Designing a nanobody against a GatB/YqeY domain

The target is a GatB/YqeY domain-containing protein from a Chloroflexota bacterium. Its binding site is mostly helical, with hydrophobic side chains lying among many lysines and arginines.

Target sequence: MGLKEQLSIDLKDAMRNKDSVKRTLLRTLMAEVRNAEIDKKSELDDAGIIGVLSKQSQQRKDSAEAFREAGRQDLVDVELGKSR

Starting nanobody: QVQLQESGGGLVQAGGSLRLSCAASGGTDSILVMAWFRQAPGKAREFAAGIIIIGGAADYEDSVKGRFTISRDNAKNTMYLQMNSLKPEDTAVYYCAAMDMERGGEIDDESDYDYWGKGTQVTVSS

In silico complex, binder last:
Amino acid sequence: MGLKEQLSIDLKDAMRNKDSVKRTLLRTLMAEVRNAEIDKKSELDDAGIIGVLSKQSQQRKDSAEAFREAGRQDLVDVELGKSR
Amino acid sequence: QVQLQESGGGLVQAGGSLRLSCAASGGTDSILVMAWFRQAPGKAREFAAGIIIIGGAADYEDSVKGRFTISRDNAKNTMYLQMNSLKPEDTAVYYCAAMDMERGGEIDDESDYDYWGKGTQVTVSS
């Protein structure tokens, strides 16, 4: 089972179990995978999906650092809580 | 706008099989989930089966699990519901529905689906 299929299963489970935080995170990841596949004009393999996940994780860390520099600790906590 | 068109409904004897199709057109790149809901006479519309478009994970209501199979042809933007071992209680109008990526709601909650077909009648005689 590839990583794309596993993420799909996790999203389905989150949607069934009413886990809104996990559902939102996984929906965002799936949207990024779709956008990357459109840009590449081909399906991503596992390495490509790991690249999307790694980029998204870094974006959350960068956002938390920007909020910390602006003195918004409450937003830092929210942003880091969205990381996988 | 996304448009959904069901086909494949009809009359079948108990124990028989049918395959429903749902063709999607319009802005289909934004679809997160496609699903089948059904409404039996005098009852509320209920979830039957759904499929996550990216990755293909499927979900089923307990009453159809093992008998119904949802699938999708990526190249044709068409979803299918293979219904085997049909029972009289499967008699219903079957609706194709699609959930936009923006929503991301519950897979079995009809209020979280943004686009709906007109429905196709399935009648299972004893």
């Amino acid at each position: 089972m590839g990583l794309k299929e596993q993420l799909s299963i996790d999203l389905k489970d989150a949607m069934r179990n009413k886990d809104s935080v996990k559902r939102t995170l996984l929906r965002t990841l799936m949207a990024e995978v779709r956008n990357a596949e459109i840009d590449k004009k081909s399906e991503l393999d596992d390495a490509g999906i790991i690249g999307v996940l790694s980029k998204q994780s870094q974006q959350r860390k960068d956002s938390a650092e920007a909020f910390r520099e602006a003195g918004r600790q409450d937003l830092v906590d929210v942003e880091l809580g969205k990381s996988r | 706008q996304v448009q959904l068109q069901e086909s494949g409904g009809g009359l079948v004897q108990a124990g028989g099989s049918l395959r429903l199709s749902c063709a999607a057109s319009g802005g289909t790149d934004s679809i997160l989930v496609m699903a089948w809901f059904r409404q039996a006479p005098g009852k509320a519309r209920e979830f039957a089966a759904g499929i996550i478009i990216i990755g293909g994970a499927a979900d089923y209501e307990d009453s159809v699990k093992g008998r119904f199979t949802i699938s999708r042809d990526n190249a044709k933007n068409t979803m299918y519901l293979q219904m085997n071992s049909l029972k009289p209680e499967d008699t219903a109008v079957y609706y194709c529905a699609a959930m936009d990526m923006e929503r991301g709601g519950e897979i079995d909650d009809e209020s979280d689906y943004d686009y709906w077909g007109k429905g196709t009648q399935v009648t299972v005689s004893s």

Residues are numbered sequentially along each chain, not by an antibody scheme. All structures and binding outcomes here are predictions from a model, and none comes from an assay. Each variant is compared with the baseline, the best design up to that point.

G55D is annotated as strongly affinity-reducing in the prediction. The binder's Gly55, in CDR2, only grazes target Lys4, Glu5 and Ser8, and with aspartate there the model finds no reliable binding arrangement. Glycine fits tight spaces and allows unusual backbone angles, and either property could matter here.

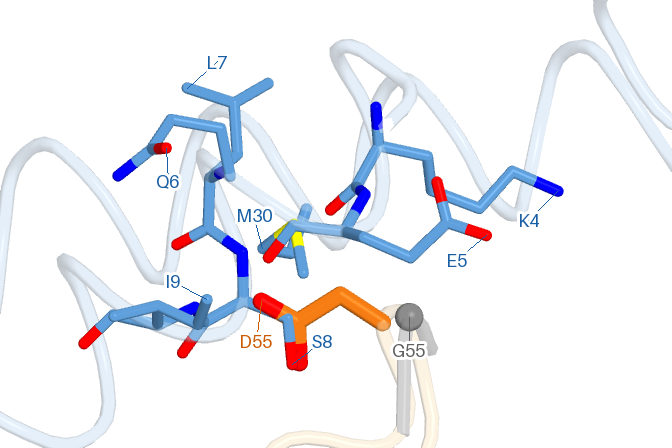
G55D, laid onto the baseline pose near target Lys4, Glu5 and Ser8, with the old side chain gray, the new one orange and target residues blue. In every panel, a dashed line is a polar contact in that particular model; some don't hold up in repeat predictions, and the text doesn't count them.

G56T/E102Y is a probable impairment to binding. The binder's Gly56 lies lightly against target Ser8, whereas threonine hydrogen-bonds to target Glu5. In CDR3, Glu102 skims target Arg27, and tyrosine is similarly peripheral, near Arg27 and Asn35. The new bonding does not explain the decline, and neither swap can be blamed separately.

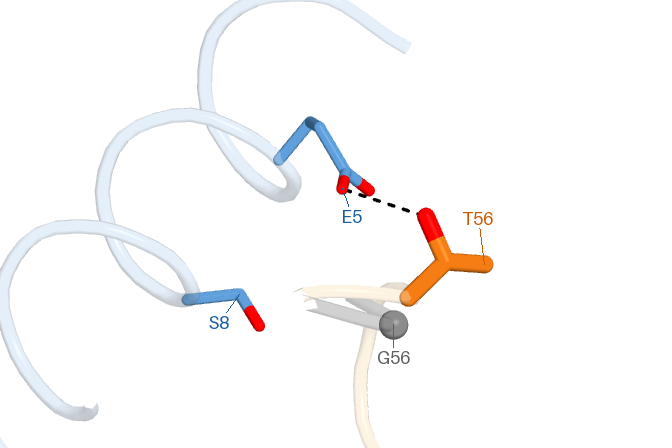
G56T beside target Glu5 and Ser8.

Should G55I be made, recognition of the target is expected to deteriorate sharply. The glycine's light contacts again give way to a complex the model cannot place with confidence. Since a hydrophobic side chain fares as poorly as an acidic one, the likely problem is space or backbone shape rather than charge.

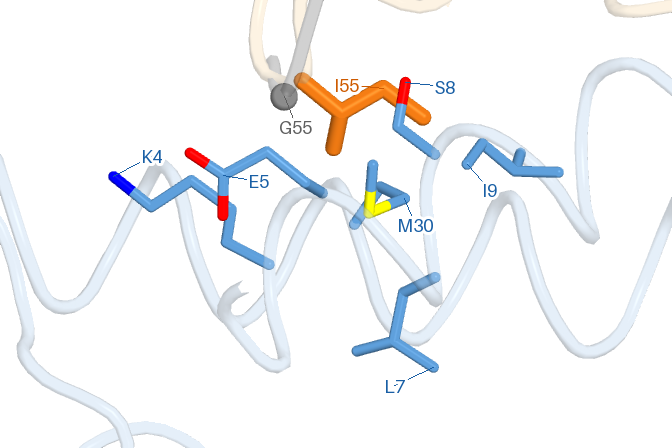
G55I, laid onto the baseline pose near target Lys4, Glu5 and Ser8.

From what the model says, D29E/E106Y likely enhances binding. In CDR1, Asp29 forms a salt bridge with target Arg34, while the longer glutamate makes a backbone hydrogen bond with that residue and rests against target Ile38. In CDR3, Glu106 lies against target Lys18 and pairs with Arg23. Tyrosine gives up that charge pair but packs against Met15, Lys18 and Arg23, and the binder's Asp108 gains a salt bridge to Lys18.

An aromatic ring can cover both methionine and the carbon stems of basic side chains, which may outweigh exposed salt bridges. The credit belongs to the pair, and both swaps enter the baseline.

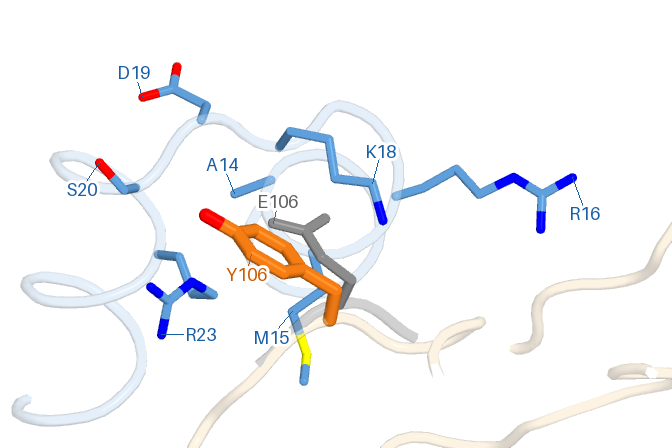
E106Y among target Met15, Lys18 and Arg23.

The predicted annotation for Y106I/D108H is strongly affinity-reducing. In the baseline, the binder's Tyr106 covers target Met15, Lys18 and Arg23, and its Asp108 forms salt bridges with Arg16 and Lys18. The variant has no dependable pose. Removing the broad ring and the negative charge together plausibly undermines this part of CDR3, though their shares are unknown.

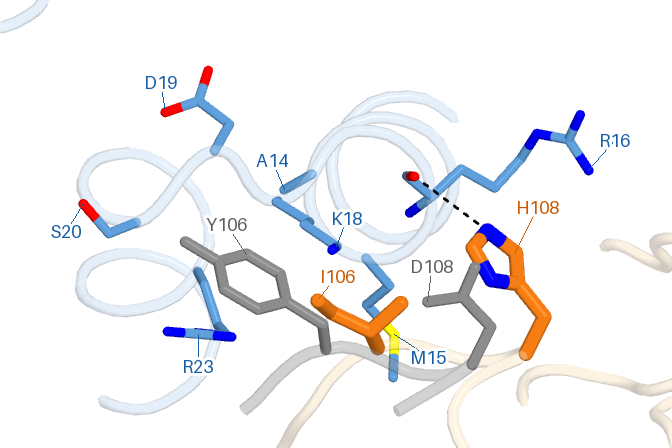
Y106I/D108H near target Met15, Arg16, Lys18 and Arg23.

G55R/G104F on this target is a probable severe impairment. The binder's Gly104 normally makes a backbone hydrogen bond with target Arg23, but with both glycines replaced by bulky residues, no convincing complex emerges. Changing position 55 could account for this alone, so we learn little about phenylalanine at 104.

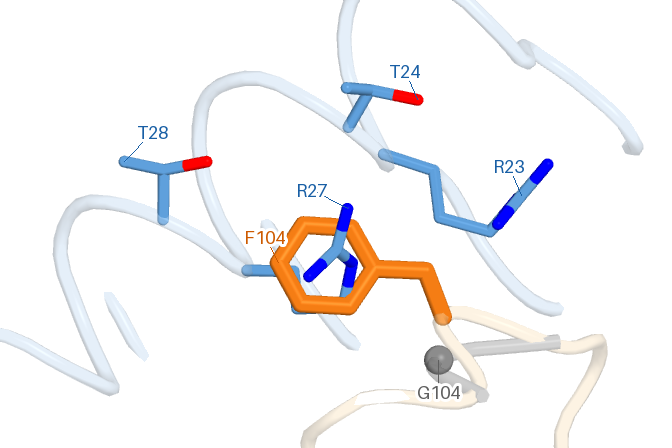
G104F, laid onto the baseline pose near target Arg23 and Arg27.

With I54F, recognition of the target is predicted to deteriorate. The binder's Ile54, in CDR2, nestles against target Lys4, Met30 and Arg34, with a backbone hydrogen bond to Ser8. Phenylalanine keeps that bond and the Lys4 and Met30 contacts, and reaches target Leu7 and Val33. However, it loses Arg34, and the binder's Glu29 comes away from target Ile38. The ring seems to fit less well than the compact, branched isoleucine, despite reaching further.

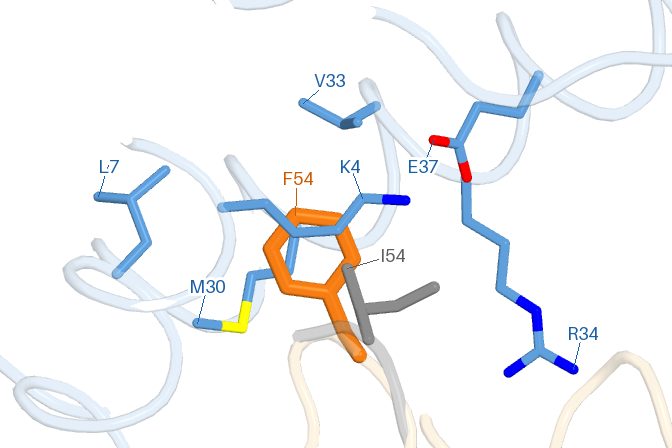
I54F with target Lys4, Leu7, Met30, Val33 and Arg34.

According to the model, I31N/D59R likely diminishes binding greatly. The binder's Ile31, in CDR1, only brushes target Arg34, while its Asp59, in CDR2, lies against target Lys12 and forms a salt bridge with Arg16. The variant cannot be positioned reliably. Repulsion between the new arginine and these basic residues is a reasonable explanation, although I31N may contribute.

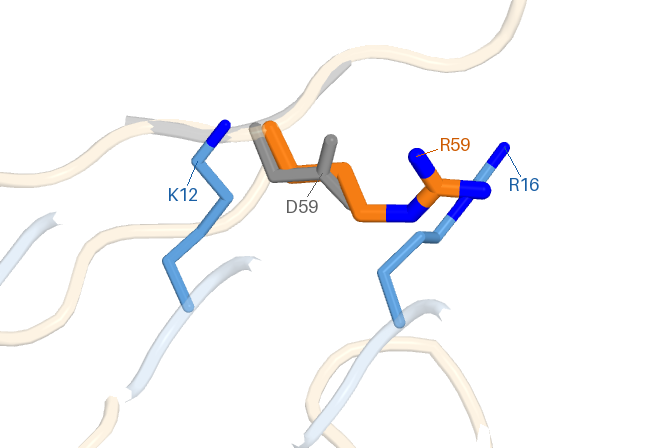
D59R, laid onto the baseline pose beside target Lys12 and Arg16.

For E29K/G55V, the computed annotation is strongly affinity-reducing. The binder's Glu29 contacts target Arg34 and Ile38 beforehand, and no trustworthy pose remains afterward. Lysine brings positive charge toward an arginine, but valine also replaces the sensitive Gly55, so the effect of charge reversal cannot be separated out.

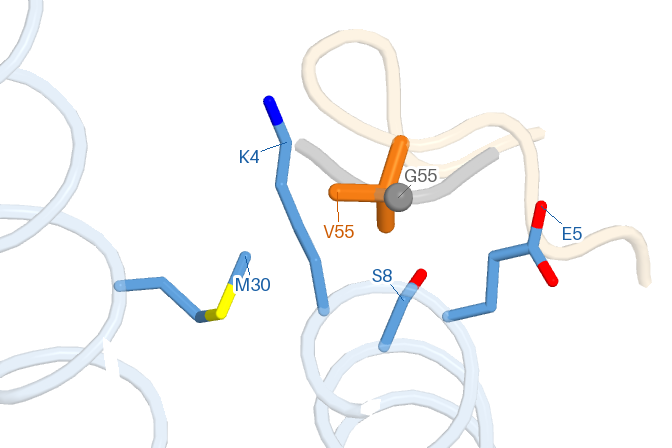
G55V near target Lys4, Glu5, Ser8 and Met30.

G55A/G105R is a probable major impairment to binding. The binder's Gly105 sits at the fringe of target Met15 and Arg23, and the variant again leaves the model unsure of the complex. Even a methyl group may be too much at 55, or arginine at 105 may be unwelcome beside Arg23.

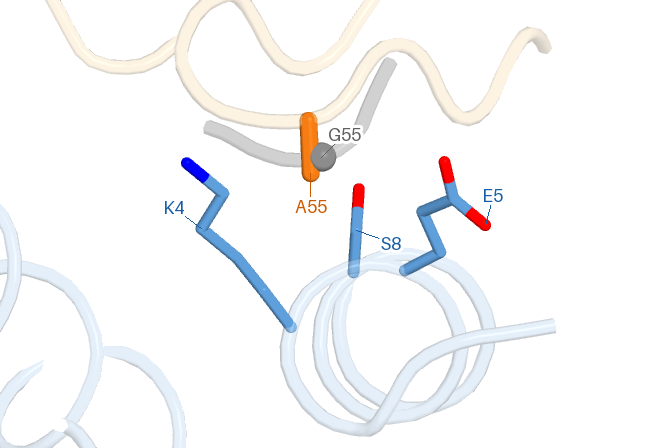
G55A beside target Lys4, Glu5 and Ser8.

Should G55A/Y106R be made, recognition is expected to fall steeply. Arginine replaces the binder's ring beside target Met15, Lys18 and Arg23, putting like charges together, and no credible arrangement is found. Both alanine variants fit a need for glycine at 55, but each carries a second swap that could be harmful itself.

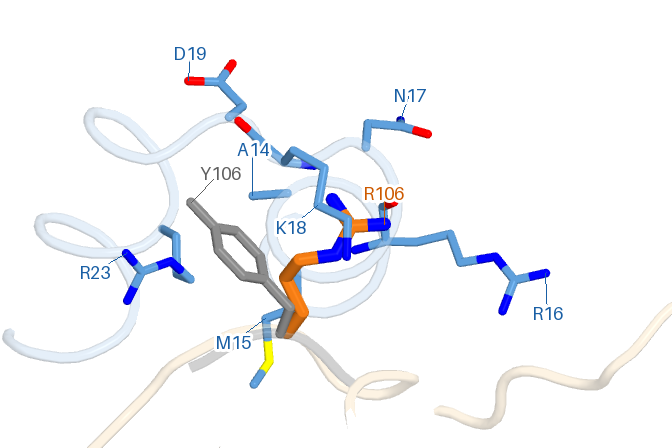
Y106R, laid onto the baseline pose near target Met15, Lys18 and Arg23.

The model indicates that D108W likely diminishes binding by a wide margin. The binder's tryptophan lies against target Arg16 and Lys18 and hydrogen-bonds to the Arg16 backbone, but the aspartate's salt bridges to these residues are gone. The binder's Tyr106 also loses contact with target Met15, while its Leu32 gains it. This single swap suggests that negative charge at 108 is worth more than added surface, in keeping with the earlier histidine variant.

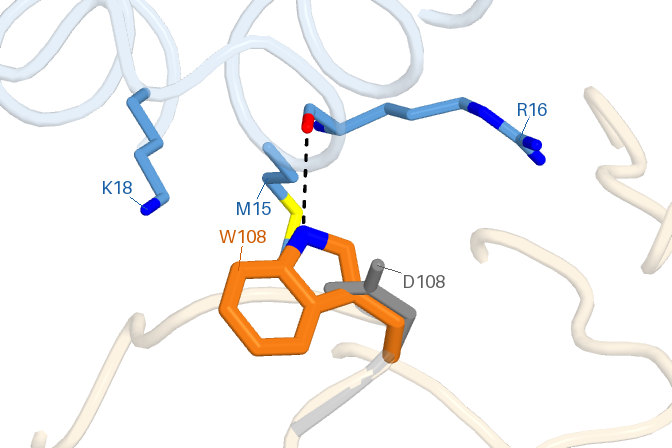
D108W with target Met15, Arg16 and Lys18.

The predicted annotation for I52L/A58Q is affinity-enhancing. In CDR2, Ile52 packs against target Leu11 and Lys12, and leucine keeps these contacts while also meeting Ser8. Position 58 only grazes target Lys12 as either alanine or glutamine, but the binder's neighbouring Ala57 now settles against that lysine. Leucine's different branching may seat the loop more snugly on the helix, though glutamine could help indirectly. Both swaps join the baseline.

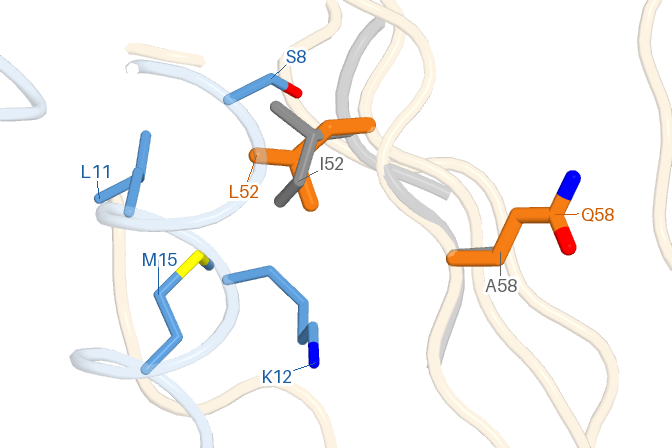
I52L/A58Q near target Ser8, Leu11, Lys12 and Met15.

D100L is a probable improvement in binding. Neither aspartate nor leucine at this CDR3 position makes a lasting contact with the target, yet the binder's Leu32, in CDR1, gains packing against target Leu11. The benefit appears indirect, perhaps through how the loops support one another, but the contacts do not establish a mechanism. The swap is carried into the baseline.

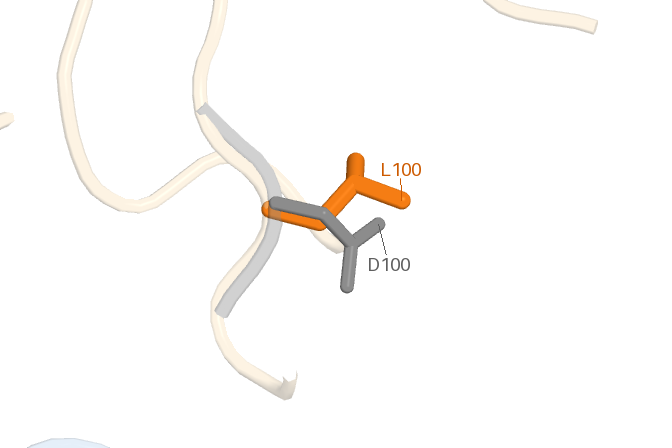
D100L, with no target residue close enough to be drawn.

If I54F/D59V is made, recognition is predicted to deteriorate greatly. The binder's Phe54 keeps the backbone bond to target Ser8 and lies against Met30 and Val33, but lacks isoleucine's contacts with Lys4 and Arg34. Val59 still touches target Lys12 and Arg16 but cannot form the salt bridge, and the binder's Gly56 loses its backbone bond to Ser8. The drop exceeds that for I54F alone, suggesting that Asp59's charge matters, although the baseline has changed in between.

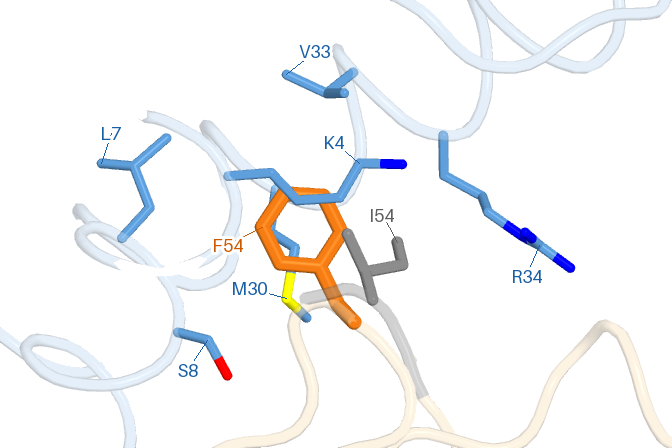
I54F with target Lys4, Ser8, Met30, Val33 and Arg34.

From what the model says, I54W/M101V likely diminishes binding. Tryptophan retains the contacts of the binder's Ile54, adds target Leu7 and Val33, and hydrogen-bonds to Glu37. In CDR3, the shorter Val101 keeps the backbone bond to target Arg27 but loses methionine's packing against Met30, Ala31 and Arg34. The binder's Leu32 shifts from target Leu11 to Met15, and its Glu61 gains a salt bridge with Arg16. The lost methionine packing, an oversized ring at 54, or both may outweigh the additions.

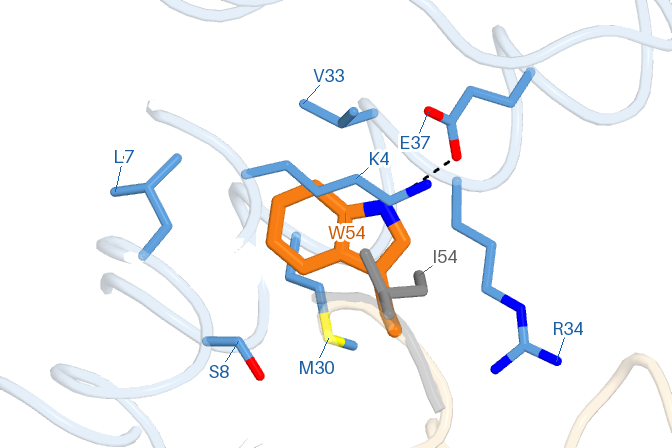
I54W among target Lys4, Leu7, Met30, Val33, Arg34 and Glu37.

The best design overall carries D29E/I52L/A58Q/D100L/E106Y. It is predicted to bind far better than the starting nanobody, with a confidently modelled interface.

Final nanobody: QVQLQESGGGLVQAGGSLRLSCAASGGTESILVMAWFRQAPGKAREFAAGILIIGGAQDYEDSVKGRFTISRDNAKNTMYLQMNSLKPEDTAVYYCAAMLMERGGYIDDESDYDYWGKGTQVTVSS

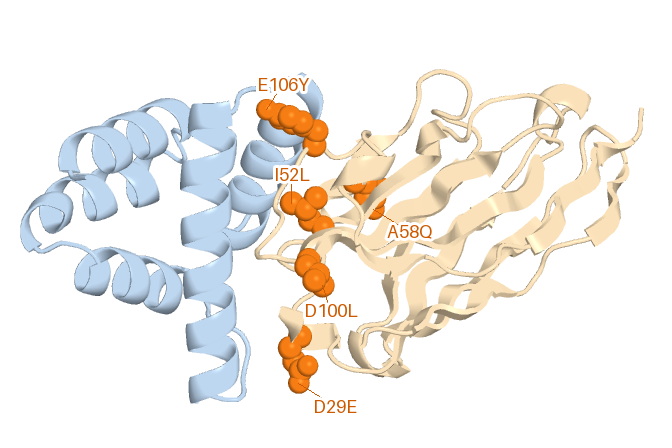
The whole final complex, with the target pale blue, the binder pale orange and side chains that differ from the start shown as orange spheres.

The predictions favor a binder that covers the target's hydrophobic patches with well-fitted side chains. In CDR2, that means leucine at 52 against target Leu11 and Lys12, isoleucine at 54 against Met30 and Arg34, and backbone hydrogen bonds from positions 54, 56 and 57 with target Ser8. In CDR3, it means a long, flexible methionine at 101 and an aromatic tyrosine at 106. The binder's Val33, Met99 and Ile107 join that tyrosine around target Met15, while its Leu32 covers Leu11. Leucine at 100 seems to help from outside the interface. Glu29 and Gln58 arrive in favorable pairs, but neither is among the final design's main contacts.

The predictions also favor acidic residues at binder positions 59 and 108, facing target Arg16 and, for 108, Lys18, along with glycine at 55. They argue against any of the tested replacements for that glycine, against aromatic rings at 54, and against trading either aspartate for extra packing. Positive charge facing this basic surface also looks best avoided, although that evidence comes only from paired swaps.